Side-chain swaps in an antibody Fv directed at a HigB family toxin

A phenylalanine near the N terminus, in a surface rich in lysine and arginine, marks the site addressed here on a HigB family toxin from a type II toxin-antitoxin system of Pseudanabaena. Nothing here is measured: all structures and changes in binding are computed.

Target sequence: MNIIFSRKLENFYANHPKSKNLLRSWSKRIQNISPKHFVELREFFQQADQVGELTVFNIGSNYRLIAQIDYESQKIIIREVLPHKEYERSKWKKQ

Starting Fv: VH: EVQLVESGGGLVQPGGSLRLSCAASGYTIDDYFMNWVRQAPGKGLEWVGMIHEFFEYLRYNQKFKDRFTISVDKSKNTLYLQMNSLRAEDTAVYYCARDIEGGDGTALAYWGQGTLVTVSS VL: DIQMTQSPSSLSASVGDRVTITCRASKTVLSFLAWYQQKPGKAPKLLIYSASSLQSGVPSRFSGSGSGTDFTLTISSLQPEDFATYYCQQLFDPPLTFGQGTKVEIK

Modelled complex:
Amino acid sequence: MNIIFSRKLENFYANHPKSKNLLRSWSKRIQNISPKHFVELREFFQQADQVGELTVFNIGSNYRLIAQIDYESQKIIIREVLPHKEYERSKWKKQ
Amino acid sequence: EVQLVESGGGLVQPGGSLRLSCAASGYTIDDYFMNWVRQAPGKGLEWVGMIHEFFEYLRYNQKFKDRFTISVDKSKNTLYLQMNSLRAEDTAVYYCARDIEGGDGTALAYWGQGTLVTVSS
Amino acid sequence: DIQMTQSPSSLSASVGDRVTITCRASKTVLSFLAWYQQKPGKAPKLLIYSASSLQSGVPSRFSGSGSGTDFTLTISSLQPEDFATYYCQQLFDPPLTFGQGTKVEIK
């Protein structure tokens, strides 16, 4: 899939250095797959969750990446990266 | 301070090769998107390609993909553009540019002064 | 590839004029659009990013608006230093294409 990076990604791992290699591993995996829908995506990311039109990835145990995926165009837009504690307190589930 | 300095431009014959360099200072080059943009004399801006070395993310304008190669040497904090099979229409000023820091979008916030490549027929 | 079309290709204006330049994308680019200023013999300078955000150090007379396919750069009161060529660029989908440019000349 083609990743549309956000400046928030670079800012996040600058402030959370332990996430940097985890995000790199996530990026490499995304770049090497072409799932046609969420069910196929879950074959590669078993803990991925679909929340409305957004997809939530686990980045290790402590971080979450929120993306918008267009399966037809094979684009993935990074919307937010945050600590899992902040994700659990957030309003992301209603967007 | 972010600074970008291009070098390696010059006169080359059609069919020849040239490697452009972009020496970066004030930041770690592999942590940001680095871009090559060119401008033919009296013409507009044309995007050549981009690399994020750390994420191994590399994209080309497809018209250049078979002839141009973008790379980073992180030990020298330097971006490269290898140009092969040069043509007269490749005559341009070549800029390197780094993406913006912060915000929700992408943009080319830092530019070098450019290096001129002349391909004479 | 997403085509970026600027309008007009050139314009003549006087100091103090309000200048509006438009940029249209052939497909939606959401808000991933930037505006640049370029003077002869110089590198481009970023003015606006994310369609409407003003880059640090850029005068407040510059503003950007729009989303999706239709975008506008506005100079509220043209100054002598604003005579230049202006480019839009989409940063949504590679190749990250530029518009053809708009030359702003003194009347």

Antibody residues carry H: for the heavy chain or L: for the light chain and are numbered sequentially along each. Toxin residues have no prefix. Each variant is built on and compared with the incumbent, the best design so far.

H:Ile100Val/H:Gly105Ile sharply decreases predicted affinity. Both original CDR-H3 residues only graze Arg7, and the variant cannot be placed reliably. Such slight contacts do not explain the loss, though a branched residue replacing glycine may restrict the loop.

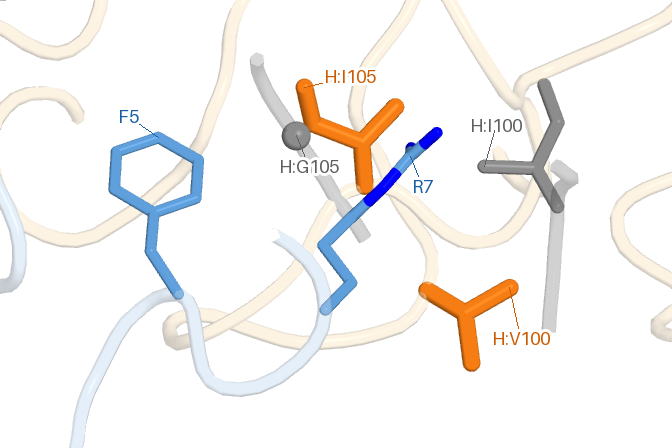
H:Ile100Val/H:Gly105Ile near Phe5 and Arg7, with old side chains gray, new ones orange and toxin residues blue. Throughout, dashed lines are the polar contacts of just the one model drawn; the text counts only contacts that most of the models share.

With H:Phe55Tyr/L:Asp93Tyr, predicted affinity falls steeply. H:Phe55 in CDR-H2 nestles among Phe5, Leu9, Tyr13, Leu23, Arg24 and Ser27, while L:Asp93 in CDR-L3 forms a salt bridge with Lys75. The variant's placement is uncertain; burying a hydroxyl or removing the charge could be responsible.

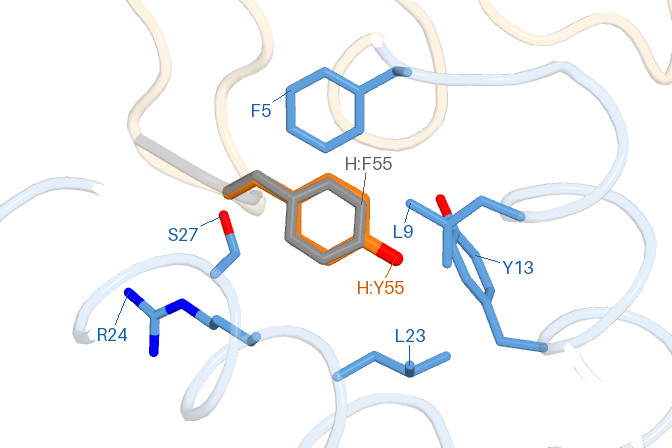
H:Phe55Tyr, overlaid on the earlier pose, with Phe5, Leu9, Tyr13, Leu23, Arg24 and Ser27.

H:Phe55Tyr/H:Asp99Tyr also brings a large predicted decrease. The same hydroxyl now accompanies removal of the CDR-H3 carboxylate that pairs with Arg7. No dependable complex emerges, and neither swap can be blamed alone.

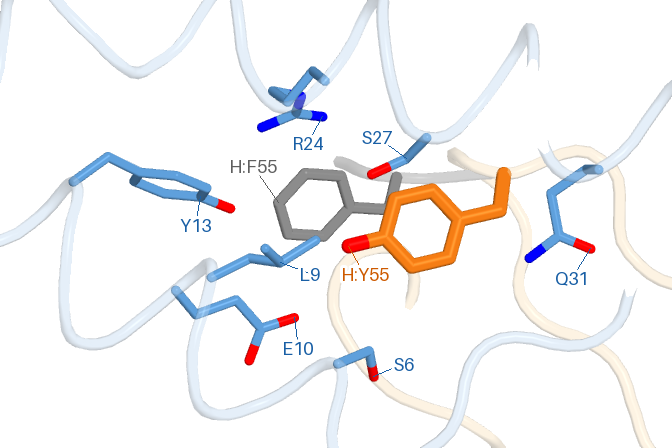
H:Phe55Tyr with Leu9, Glu10, Tyr13, Arg24, Ser27 and Gln31.

Predicted affinity decreases greatly for H:Glu56Asp/H:Tyr57Ser. In the incumbent's CDR-H2, H:Glu56 pairs with Arg24 and Lys28, and H:Tyr57 lies against Phe5 and Gln31 while hydrogen-bonding to the Ile3 backbone. The shorter replacements may not reach these partners, although their position is unresolved.

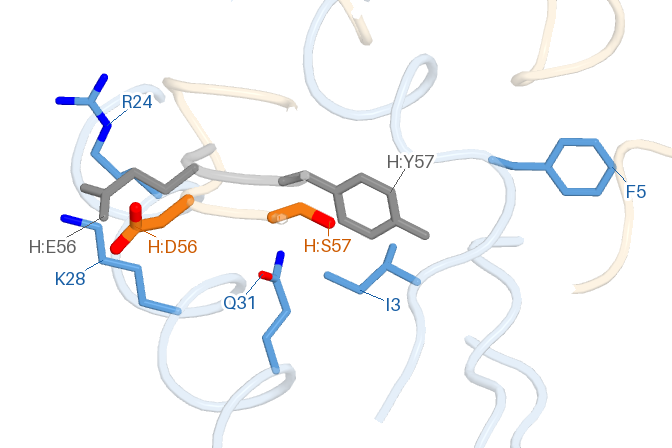
H:Glu56Asp/H:Tyr57Ser with Ile3, Phe5, Arg24, Lys28 and Gln31.

H:Thr106Asp alone lowers predicted affinity severely. This CDR-H3 threonine only brushes Phe5, yet the variant has no reliable binding geometry. A charge may be costly beside that nonpolar ring.

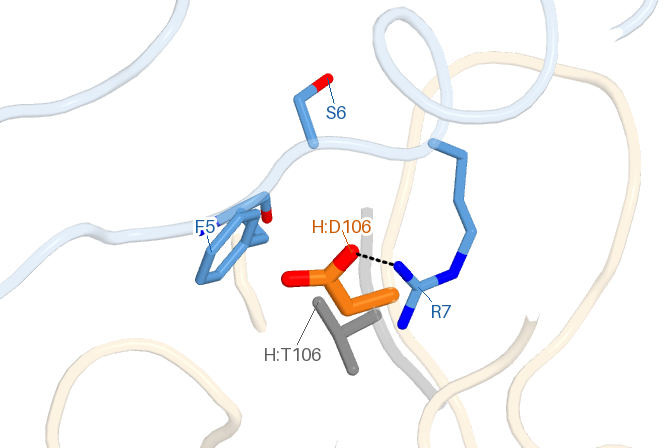
H:Thr106Asp near Phe5, Ser6 and Arg7.

H:Gly102Ser increases predicted affinity and becomes the incumbent. The CDR-H3 glycine lightly touches Arg7 and Asn11, and serine just skims Arg7. A backbone hydrogen bond appears between H:Asp31 in CDR-H1 and Arg7, so the benefit may be indirect.

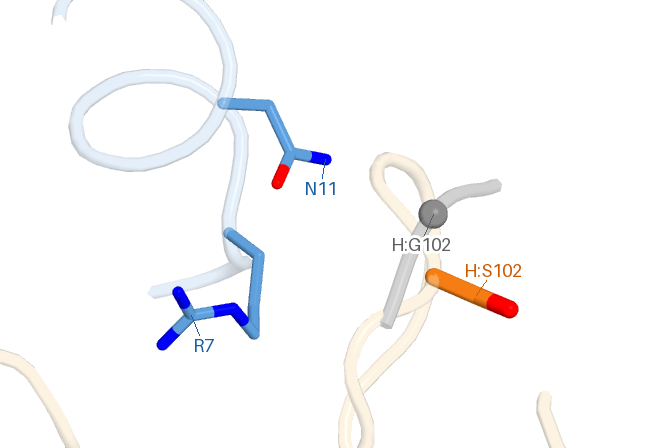
H:Gly102Ser beside Arg7 and Asn11.

Adding H:Gly103Asp raises predicted affinity again, and the swap is kept. Glycine's backbone hydrogen bond with Ser6 gives way to packing against Arg7 and Lys8 and a backbone hydrogen bond with Lys8. An acid plausibly suits this basic patch, even though neighbouring H:Asp104 loses its salt bridge to Lys8.

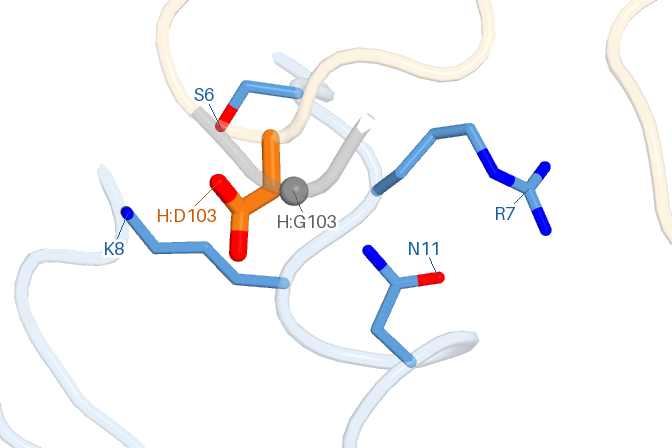
H:Gly103Asp with Ser6, Arg7, Lys8 and Asn11.

H:Tyr57Val/L:Phe32Tyr leaves predicted affinity about level, so the incumbent stays. Valine gives up tyrosine's packing against Phe5 and scarcely reaches Gln31, while either ring at the CDR-L1 position rests on Ile4. The H:Tyr57 ring may be dispensable, unless the light-chain swap offsets its loss.

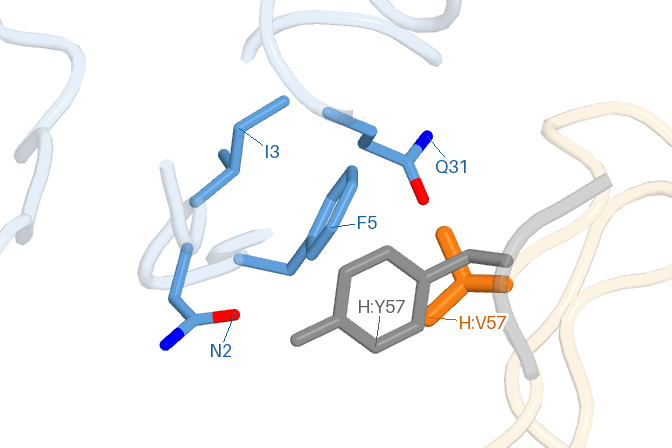
H:Tyr57Val with Asn2, Ile3, Phe5 and Gln31.

Predicted affinity decreases with H:Tyr32Lys. The CDR-H1 tyrosine leans on Arg7, whereas lysine makes only glancing contact with Glu10. Among other shifts, H:Asp31 gains packing with Tyr13 but loses its hydrogen bond to Arg7. A cation is probably a poor substitute for a ring beside arginine.

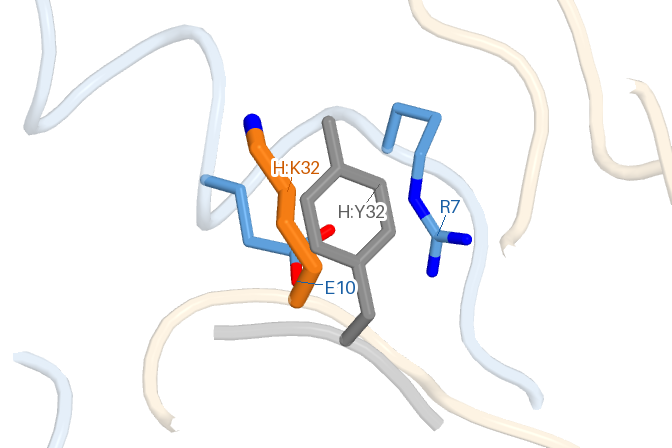
H:Tyr32Lys near Arg7 and Glu10.

H:Phe33Asp/H:Asp104Tyr likewise decreases predicted affinity. In CDR-H1, a ring covering Phe5 becomes a carboxylate close to Glu10, although a similar like-charge approach by H:Asp99 disappears. H:Asp104 only grazes Ser6, and its replacement finds no lasting partner. The lost aromatic packing is a plausible cause.

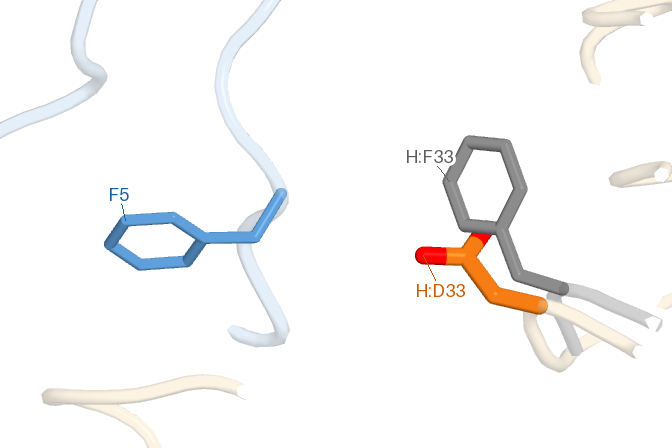
H:Phe33Asp beside Phe5.

H:Phe55Asn causes a large drop in predicted affinity. The incumbent's ring contacts Phe5, Leu9, Glu10, Tyr13, Arg24 and Ser27, and without it no convincing arrangement is found. A small polar amide presumably cannot fill this largely hydrophobic pocket.

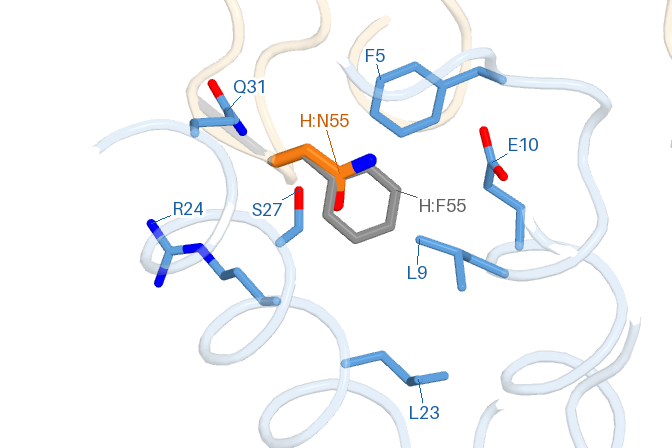
H:Phe55Asn, overlaid on the earlier pose, with Phe5, Leu9, Glu10, Leu23, Arg24 and Ser27.

For H:Phe54Ala, too, predicted affinity decreases sharply. This CDR-H2 ring lies across Tyr13, Lys20 and Arg24, and trimming it leaves the complex ill defined. The long stems of the basic side chains probably offer a packing surface that alanine cannot cover.

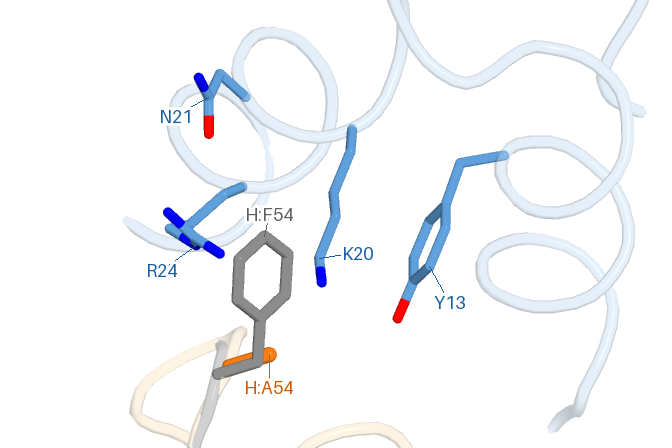
H:Phe54Ala with Tyr13, Lys20, Asn21 and Arg24.

H:Tyr32Glu/H:Phe55Trp greatly reduces predicted affinity. The new contacts look reasonable: glutamate trades packing against Arg7 for a salt bridge, and tryptophan occupies the pocket and hydrogen-bonds to Glu10. However, H:Asp31 loses its hydrogen bonds to Arg7 and Tyr13, and H:Arg98 comes close to the like-charged Arg7. These shifts, or strain from the larger ring, may outweigh the gains.

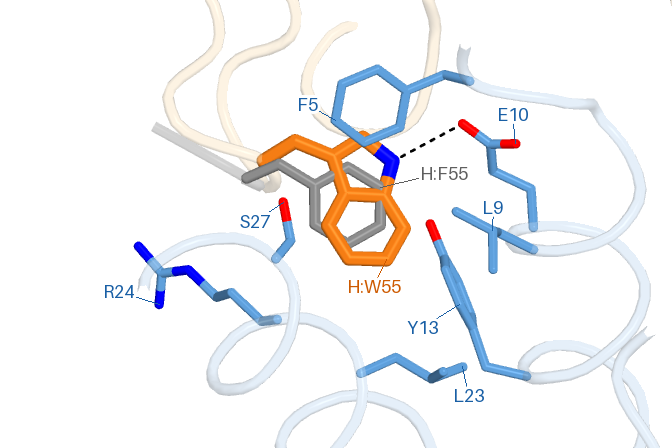
H:Phe55Trp with Phe5, Leu9, Glu10, Tyr13, Leu23, Arg24 and Ser27.

A steep predicted decrease follows H:Tyr57Arg. The ring that meets Phe5 and Gln31 is gone, and the Fv cannot be positioned with confidence. Since valine is tolerated in an earlier pair, arginine's length and charge near a basic surface are likelier culprits than ring loss alone.

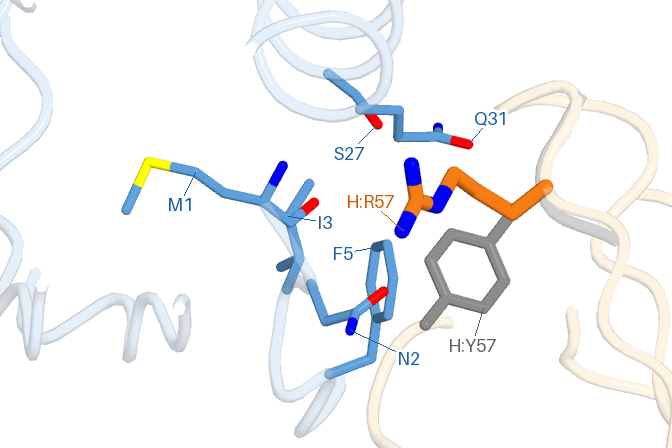
H:Tyr57Arg, overlaid on the earlier pose, with Asn2, Ile3, Phe5 and Gln31.

H:Glu56Leu/H:Tyr57Asn decreases predicted affinity by a wide margin. Leucine cannot form the salt bridges to Arg24 and Lys28, and asparagine offers Phe5 little nonpolar surface. Either could matter, as the variant yields no trustworthy structure.

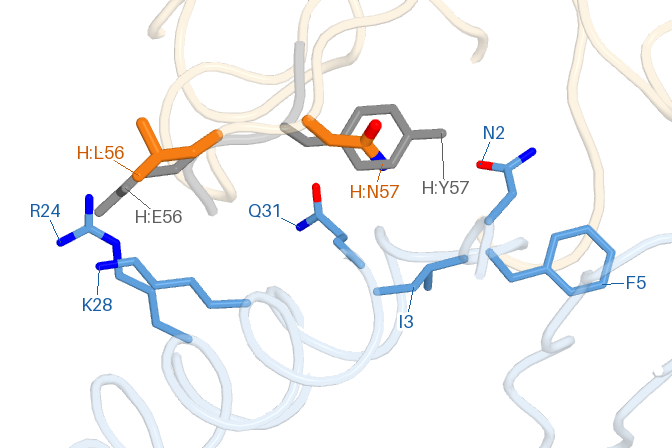
H:Glu56Leu/H:Tyr57Asn with Ile3, Phe5, Arg24, Lys28 and Gln31.

Predicted affinity increases with H:Glu101Leu/L:Phe92Trp, the new incumbent. Where the CDR-H3 glutamate hardly meets Arg7 and Asn11, leucine fits against Phe5, Ser6, Arg7 and Glu10. In CDR-L3, tryptophan keeps the contacts with Ile4 and Lys75, reaches Ile77 and adds a backbone hydrogen bond with Lys75. H:Ser102 gains a main-chain hydrogen bond with Arg7, while H:Asp31 and H:Tyr32 lose their hold on that residue. Broader nonpolar contact from either swap may explain the gain.

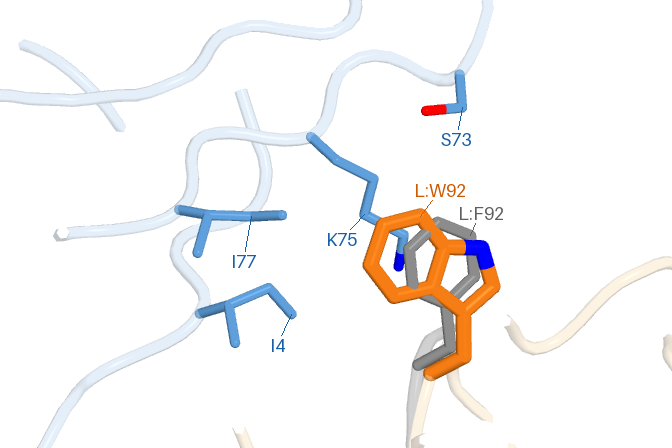
L:Phe92Trp with Ile4, Ser73, Lys75 and Ile77.

H:Ser102Leu/L:Pro94Glu increases predicted affinity further and is carried forward. Leucine retains the main-chain bond with Arg7 and adds a backbone hydrogen bond with Ser6. In CDR-L3, proline brushes Asn2 and Lys75, and glutamate only Asn2. H:Tyr57 regains its bond to the Ile3 backbone and settles against Ile3 and Gln31, suggesting a better overall fit that cannot be assigned to one swap.

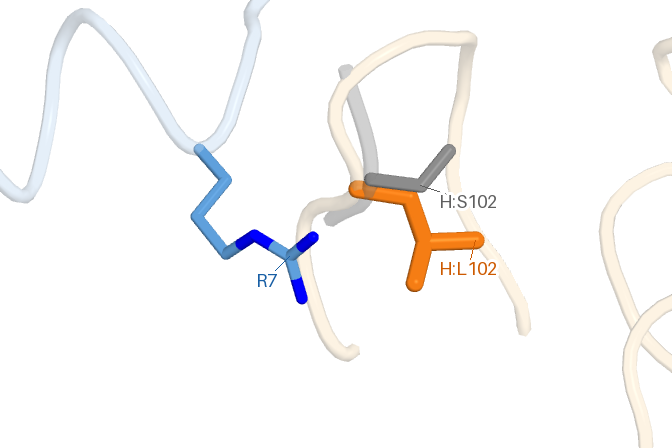
H:Ser102Leu beside Arg7.

The best design overall is H:Glu101Leu/H:Gly102Leu/H:Gly103Asp/L:Phe92Trp/L:Pro94Glu, with predicted affinity far above the start and a confidently modelled interface.

Final Fv: VH: EVQLVESGGGLVQPGGSLRLSCAASGYTIDDYFMNWVRQAPGKGLEWVGMIHEFFEYLRYNQKFKDRFTISVDKSKNTLYLQMNSLRAEDTAVYYCARDILLDDGTALAYWGQGTLVTVSS VL: DIQMTQSPSSLSASVGDRVTITCRASKTVLSFLAWYQQKPGKAPKLLIYSASSLQSGVPSRFSGSGSGTDFTLTISSLQPEDFATYYCQQLWDEPLTFGQGTKVEIK

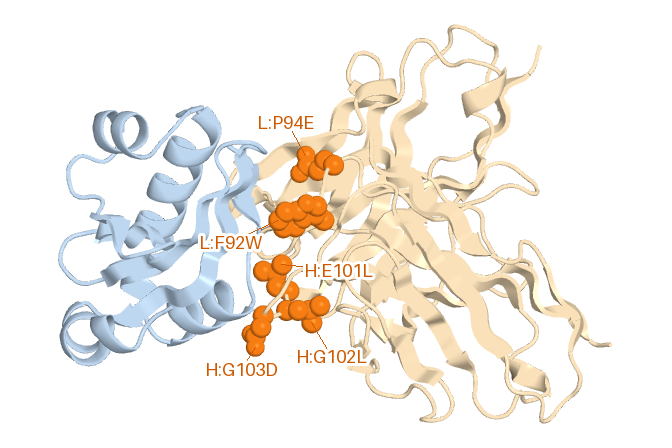
The final complex, with the toxin pale blue, the Fv pale orange and side chains that differ from the start as orange spheres.

The predictions favor an aromatic core: H:Phe55 in the pocket of Phe5, Leu9, Tyr13 and Leu23, H:Phe54 across Lys20 and Arg24, and H:Phe33 and H:Tyr57 against Phe5, with valine a possible substitute for the tyrosine. Around it they favor acids facing the basic rim, with H:Asp31 at Lys20, H:Glu56 at Lys28, H:Asp103 at Arg7 and Lys8, and L:Asp93 at Lys75. Nonpolar bulk at H:Leu101 and L:Trp92 and backbone bonding at H:Leu102 also appear useful, though each is introduced in a pair. The predictions argue against shrinking H:Phe54 or H:Phe55, placing a cation at H:32 or H:57, and putting aspartate at H:106. Enlarging H:Phe55 or replacing H:Phe33 or H:Glu56 also looks unfavorable, on the weaker evidence of paired swaps.